The target is an amine oxidase from Enterobacteriaceae: MEKRPHPLNSLSAAEISEAVTIVKAAPEFQPNTRFTEISLHEPDKAAVWAFALQGTPVDAPRTADVVMLDGKHVIEAVVDLQNKKILSWTPIKGAHGMVLLDDFVSVQNIINASSEFAEVLKKHGITDPGKVVTTPLTVGFFDGKDGLQQDARLLKVVSYLDTGDGNYWAHPIENLVAVVDLEAKKIIKIEEGPVIPGPNGAPSV

The starting design is a 77-residue minibinder: SPVFVAADSEGRIVTVFVYDQRSGDLVASREVEARSPVAPQEVAYFVEDGIAHAIVRFRPLGSDDDEYVAVDVRIDN

A model of the two together, with the target as the first chain:
């Protein structure tokens, strides 16, 4: 019986709009805040499993994660869509929940200007840096465990090879992560593992 | 034109939504059809020349394999 929506279904447009309305009504909300991500707050895995195997309804209310930027601070709000209330409002230091478009452009520019990164690309068999697309990683990598605790504008970035097939996600450059400081506009660290021989070693579609 | 992008699905129909970051309002959307019923897992995007180029990674229901849909959504007028 497929009459019940799956508990992991993404938020609908109506649910996203409701999350925005609830968040904007909160006294903590600042007018200069930008929304960067609104996604499902996933139920407990055990509850999802019980639904998948037995059809047991998930008891927890439908809930959204709302990620925002308030100047230098990443804010995460957890929103109960069923009861129309905010469950938590947490400023997160040293983390980004979502990459803004301007940050994506800034990261690409910083990477393209780095001769050090170009030399690392050569080690990985890539001689045309114009084919490299960088994608920032989401929040969680900058919680202070790497010794970079106090700068909320650090992003870890992964790289992909654009082969022209419209699906660069299938062509990651493995074992290569850069840490970019958006305020200083430079790469501050390159993390690389063993070099994988040739692009044939990358996952394919 | 700072935006954020989300995706949703119903059966085989995947819809990509583009929202204004400041207002949170929906400003553009587009539907595409997947080969089988799916749930979106992740979306990545960039904007160029007034078009949001979105790549939605999803998993067909009942499968361990990922499927990708590339969707271009016009957002300028």
């Amino acid at each position: 019986m497929e009459k019940r929506p799956h508990p992991l279904n993404s938020l609908s447009a109506a649910e996203i709009s409701e999350a925005v309305t609830i968040v904007k009504a909160a006294p903590e909300f600042q007018p200069n805040t930008r929304f960067t991500e609104i996604s499902l707050h996933e139920p407990d895995k055990a509850a999802v499993w019980a639904f998948a195997l037995q059809g047991t309804p998930v008891d927890a209310p439908r809930t959204a994660d709302v990620v925002m930027l308030d100047g230098k601070h990443v804010i995460e709000a957890v929103v109960d869509l069923q009861n129309k209330k905010i469950l938590s409002w947490t400023p997160i230091k040293g983390a980004h929940g979502m990459v803004l478009l301007d940050d994506f452009v800034s990261v690409q520019n910083i990477i393209n200007a780095s001769s050090e990164f170009a030399e690392v690309l050569k080690k990985h068999g890539i001689t045309d840096p114009g084919k490299v697309v960088t994608t920032p990683l989401t929040v969680g990598f900058f919680d202070g465990k790497d010794g970079l605790q106090q700068d909320a504008r650090l992003l870890k970035v992964v790289s992909y090879l654009d082969t022209g097939d419209g699906n660069y996600w299938a062509h990651p450059i493995e074992n290569l992560v850069a840490v970019v400081d958006l305020e200083a506009k430079k790469i501050i660290k390159i993390e690389e593992g063993p070099v994988i021989p040739g692009p044939n070693g990358a996952p394919s579609v | 034109s700072p935006v954020f992008v989300a995706a949703d699905s119903e059966g085989r129909i995947v819809t990509v939504f583009v929202y204004d970051q400041r207002s949170g309002d929906l400003v553009a959307s587009r539907e595409v059809e997947a080969r089988s019923p799916v749930a979106p897992q992740e979306v990545a995007y960039f904007v160029e020349d007034g078009i949001a180029h979105a790549i939605v990674r999803f998993r067909p229901l009942g499968s361990d394999d990922d499927e990708y849909v590339a969707v271009d959504v016009r957002i300028d007028n």

The site combines the target's N-terminal loop (H6 to S12), a helix bearing A13 and I16, a strand from R34 to I38, and a largely nonpolar patch including L137, F141 and W169. All structures and effects on binding here are computed predictions, not measurements.

## Mutant 1: Q21→W

Problem: The starting design is the first running best. What does Q21→W, a bulky aromatic replacement in a binder loop, do to it?

Solution: Predicted affinity decreases sharply. Q21 lies against target R34 and F35 and forms a backbone-to-backbone hydrogen bond with F35. Tryptophan may crowd that pairing, though the mutant cannot be placed reliably enough to tell.

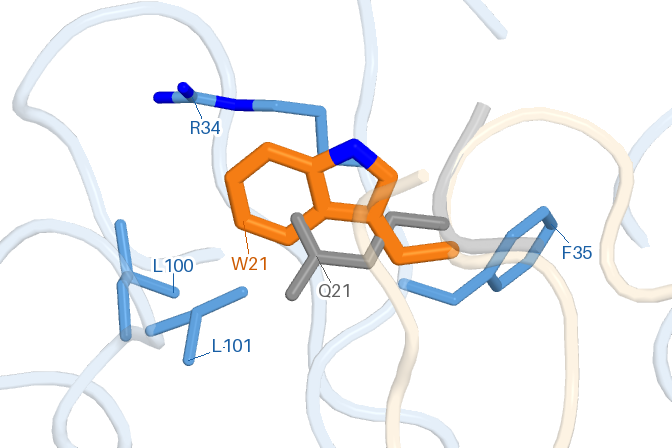
Q21→W beside target R34 and F35, with the old side chain gray, the new one orange and target residues blue. These views use one predicted model apiece and draw its polar contacts as dashes; the text goes by what most predictions agree on, which may be fewer bonds.

## Mutant 2: A6→L, F46→G

Problem: What happens when A6→L enlarges a side chain on binder strand 1 and F46→G removes one from strand 4?

Solution: The mutant is a far poorer predicted binder, with no dependable docking. Beforehand, A6 grazes target I16 and F46 rests on target F104. Crowding by leucine, loss of the ring or a strand loosened by glycine could each be responsible.

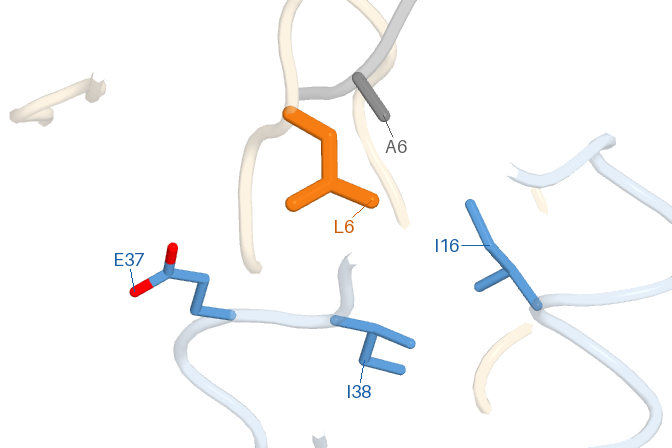
A6→L with target I16, E37 and I38.

## Mutant 3: F4→Y, S23→I

Problem: F4→Y adds a hydroxyl on strand 1, and S23→I puts a branched side chain in a loop. How does the pair fare?

Solution: It is predicted to weaken binding greatly. F4 nestles against target F35, T36 and I38, while S23 has a backbone hydrogen bond with target K24. The new contacts are uncertain, but burying a hydroxyl or distorting the loop could be costly.

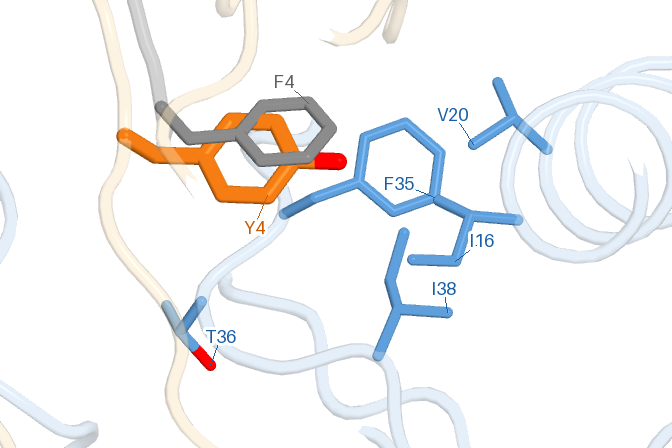
F4→Y among target I16, V20, F35, T36 and I38.

## Mutant 4: R35→D, A39→R

Problem: R35→D reverses a charge in a binder loop, and A39→R adds a long, positive side chain to strand 4. What follows?

Solution: Predicted affinity increases greatly, and both replacements enter the running best. A39 only brushes target N9, whereas arginine reaches H6, L8 and N9. The binder shifts, bringing its I55, D65 and Y68 against target Y160, P194 and E174, respectively. Binder position 35 has no lasting contact either way, so arginine's reach is the likelier cause, although neither replacement is tested alone.

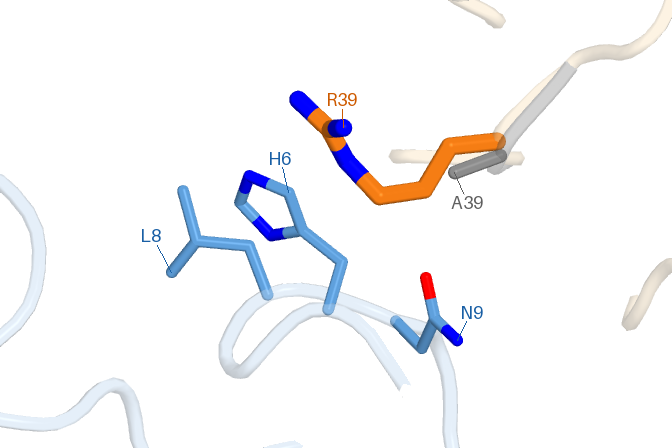
A39→R beside target H6, L8 and N9, with the old binder laid onto the new pose.

## Mutant 5: F4→Y, E42→L

Problem: What if F4→Y comes with E42→L, which removes a negative charge from strand 4?

Solution: This is a much poorer predicted binder, and its position on the target is unresolved. In the running best, F4 touches target I16, F35, T36 and I38, while E42 skims target L137 and K156. Both tyrosine mutants fare badly, suggesting that this mostly nonpolar surface disfavors a hydroxyl, but each carries a second replacement.

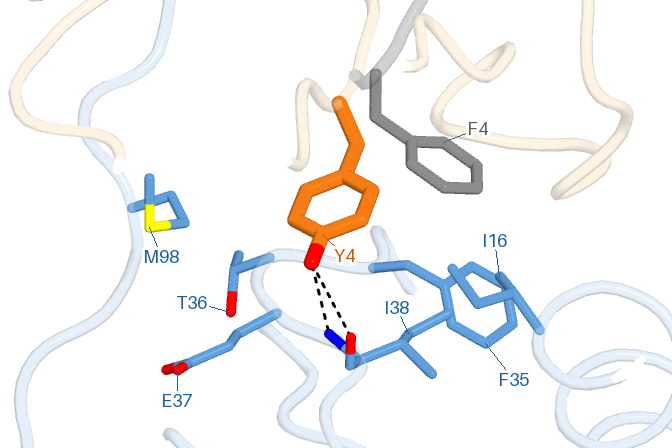
F4→Y with target I16, F35, T36 and I38.

## Mutant 6: R39→F, I55→L

Problem: R39→F trades charge for a ring, and I55→L moves a side-chain branch on strand 5. Which way does binding go?

Solution: Predicted affinity decreases. F39 keeps target L8 and N9 but misses H6, and L55 keeps target Y160 but loses V158. The binder also shifts, parting its F4 from target I16 and loosening its Q21 against target F35, so the cost may be spread across the interface.

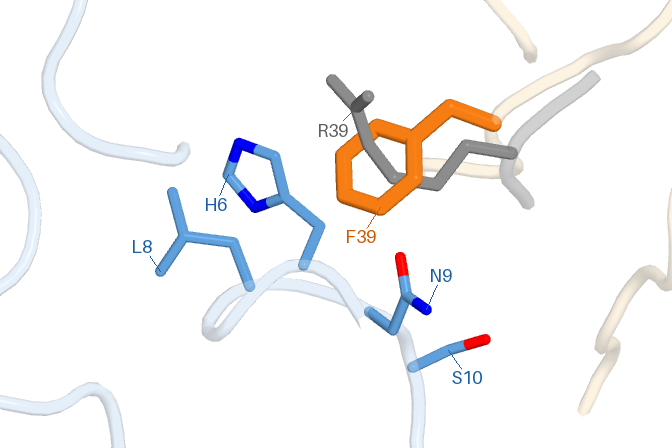
R39→F near target H6, L8, N9 and S10.

## Mutant 7: Q21→P, R22→D

Problem: How does the design respond when Q21→P stiffens a loop and R22→D reverses the neighboring charge?

Solution: The pair is predicted to weaken binding severely, leaving no trustworthy placement. Proline lacks a backbone NH and restricts loop shape, so it could disrupt Q21's hydrogen bond with target F35. R22 has only glancing contacts with target K24 and N32 to F35, but its replacement may matter too.

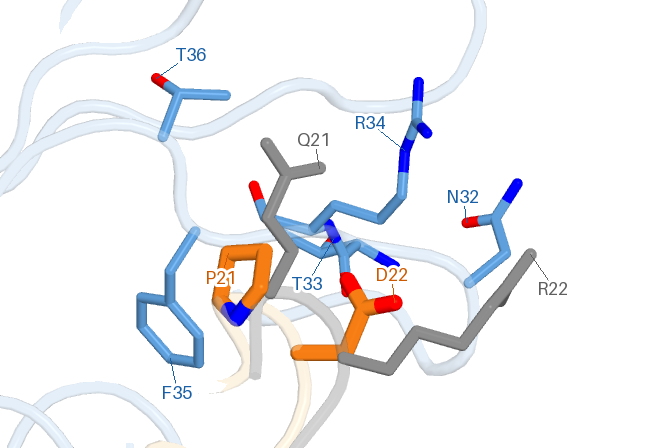
Q21→P and R22→D beside target N32 to T36, with the mutant laid onto the earlier design's pose.

## Mutant 8: Q21→V, R39→M

Problem: Q21→V and R39→M make two polar positions nonpolar. What is the effect?

Solution: Predicted affinity decreases steeply. With no credible complex, it is unclear what becomes of Q21's pairing with target F35 or R39's contacts with the target's N-terminal loop. Every replacement tried at 21 accompanies a large loss, which suggests that glutamine suits this loop.

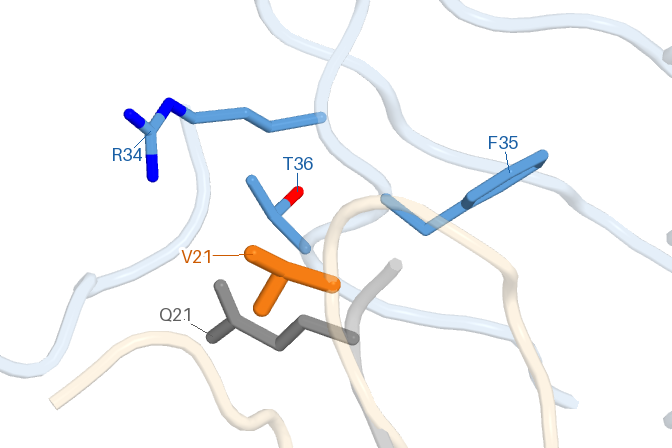
Q21→V with target R34, F35 and T36.

## Mutant 9: P40→V

Problem: What does P40→V, on strand 4, do by itself?

Solution: It is predicted to strengthen binding greatly and joins the running best. Valine sits against target S10, which proline hardly reaches, and binder D8 gains target L11. Valine also favors strands and restores a backbone NH, which may help. The gain comes despite lost contacts with target W169, P194 and E174.

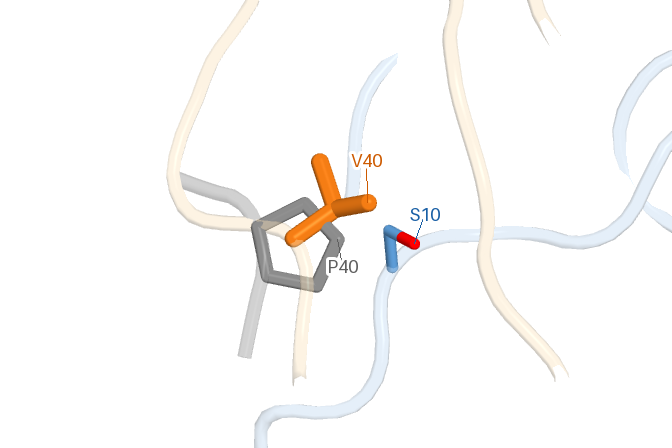
P40→V beside target S10.

## Mutant 10: R22→L

Problem: Does removing a positive loop charge with R22→L matter?

Solution: Predicted affinity is essentially unchanged, and the running best keeps R22. Arginine lies against target R34, while leucine meets target N32 instead. One contact may simply offset the other, and the charge appears dispensable.

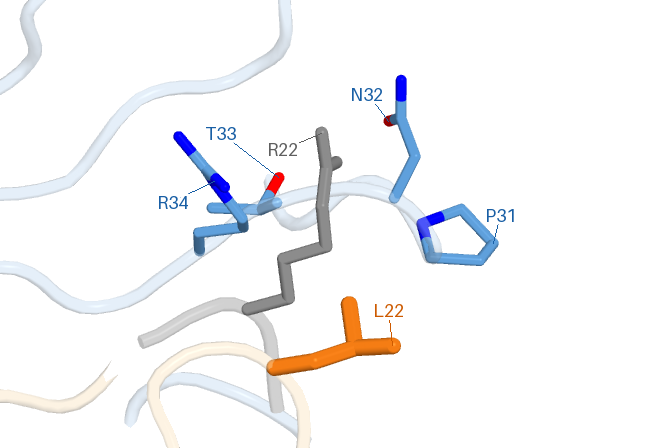
R22→L with target P31, N32, T33 and R34.

## Mutant 11: D8→E, R39→M

Problem: D8→E lengthens an acidic side chain on strand 1, and R39→M substitutes a long, neutral one. What results?

Solution: The mutant is a poorer predicted binder. E8 retains target S12 but loses aspartate's hydrogen bond to S10 and contact with L11, and binder V40 also leaves target S10. M39 touches the same residues as arginine, so the contacts point toward position 8, though the missing charge could contribute.

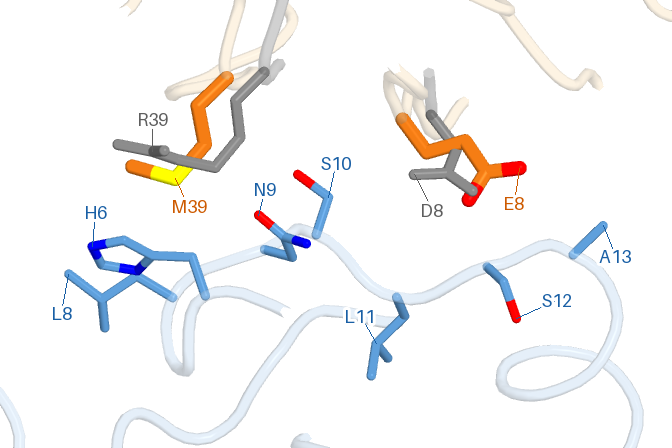
R39→M and D8→E along target H6 and L8 to A13.

## Mutant 12: R39→P, Y45→F

Problem: On strand 4, R39→P constrains the backbone and Y45→F removes a hydroxyl. How does binding respond?

Solution: A large decrease in predicted affinity follows. Proline gives up the hold on target H6, L8 and N9, and binder D8 loses target L11. F45 lacks tyrosine's faint contacts with target T36 and T138. Losing the N-terminal loop contacts seems the bigger cost.

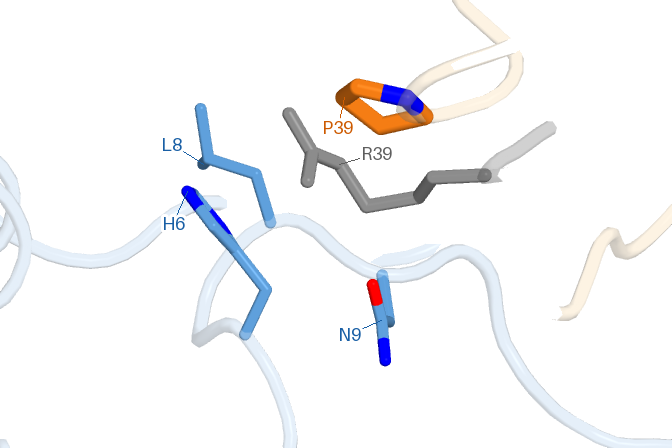
R39→P beside target H6, L8 and N9.

## Mutant 13: F17→R, R39→K

Problem: What happens when F17→R adds a charge on strand 2 and R39→K exchanges one basic residue for another?

Solution: Together they are predicted to weaken binding greatly. R17 still meets target A13, but lysine reaches only target L8. As the binder shifts, its V40 gains a backbone hydrogen bond with target S10, its A7 and D8 lose their bonds to that serine, and its F4 leaves target I16. Positive charge at 39 may not be enough, though R17 could share the blame.

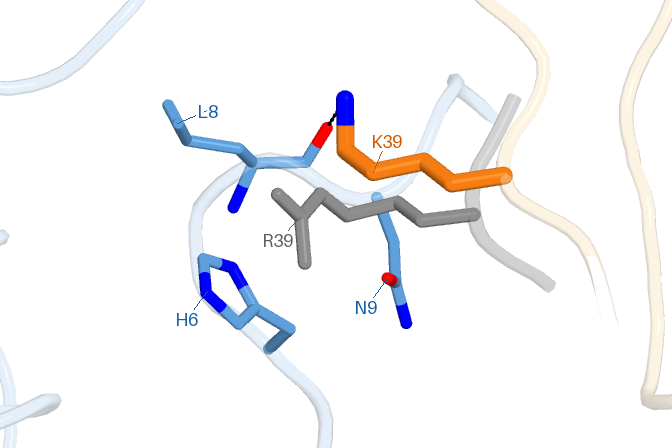
R39→K with target H6, L8 and N9.

## Mutant 14: F17→N, Y19→F

Problem: On strand 2, F17→N introduces a small amide and Y19→F removes a hydroxyl. What is the net effect?

Solution: The mutant is a better predicted binder and becomes the running best. N17 keeps target A13, and F19 covers both A13 and I16, where tyrosine meets only I16. A plain ring plausibly suits this nonpolar helix face, but the replacements cannot be credited separately. Target S10 now hydrogen-bonds with binder V40 instead of A7 and D8.

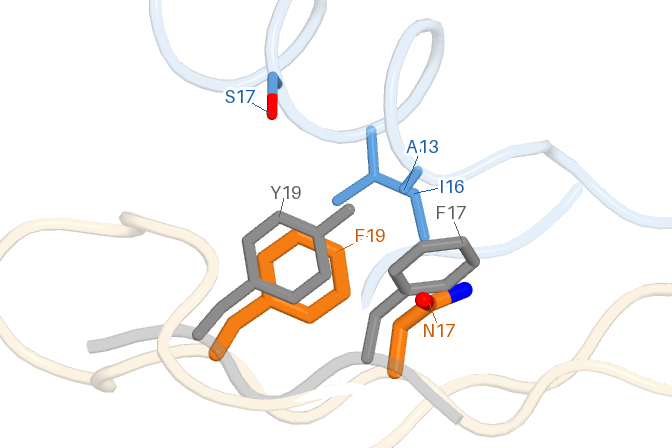
Y19→F and F17→N beside target A13, I16 and S17.

## Mutant 15: E48→L, D72→L

Problem: E48→L and D72→L swap acids for leucines on strands 4 and 6. How does the design fare?

Solution: Predicted affinity decreases. Neither leucine makes a lasting contact, and of the original pair only D72 grazes the target, at W169. The binder shifts, losing its V40 bond to target S10 and its H53 contact with target W169. The local contacts do not explain that movement.

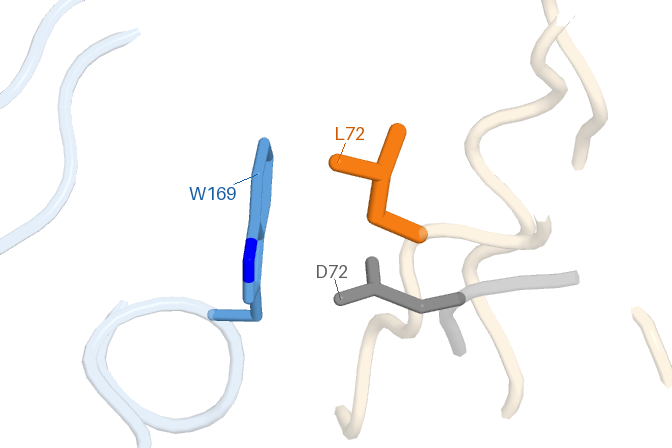
D72→L near target W169.

## The overall best

Mutant 14, a far better predicted binder than the start, carries F17→N, Y19→F, R35→D, A39→R and P40→V: SPVFVAADSEGRIVTVNVFDQRSGDLVASREVEADSPVRVQEVAYFVEDGIAHAIVRFRPLGSDDDEYVAVDVRIDN

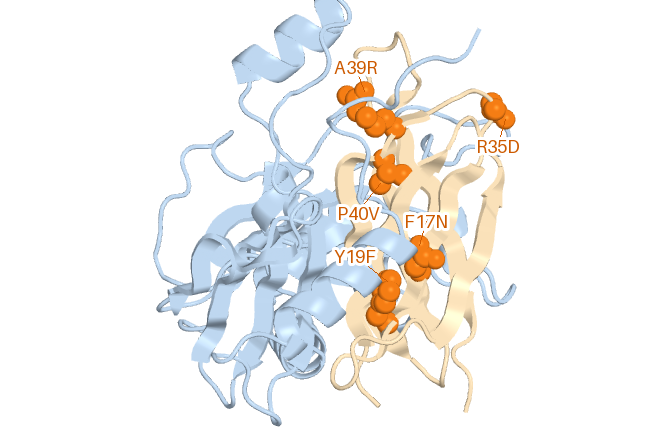
The final complex, with the target pale blue, the binder pale orange and side chains that differ from the start as orange spheres.

At the target's N-terminal loop, the predictions favor a long arginine at binder position 39, spanning target H6, L8 and N9, with valine at 40 and a short aspartate at 8 beside target S10. Of these, only valine's benefit is shown in isolation. Against the target's helix and adjoining strand, they favor phenylalanines at binder positions 4 and 19, plus Q21 pairing its backbone with target F35. Binder F46, H53, I55 and A70 surround target W169 with aromatic and nonpolar surface.

The predictions argue against tryptophan at binder position 21. Less certainly, because the evidence comes from paired replacements, they disfavor proline or valine there, tyrosine at 4, glutamate at 8, glycine at 46, and giving up arginine at 39.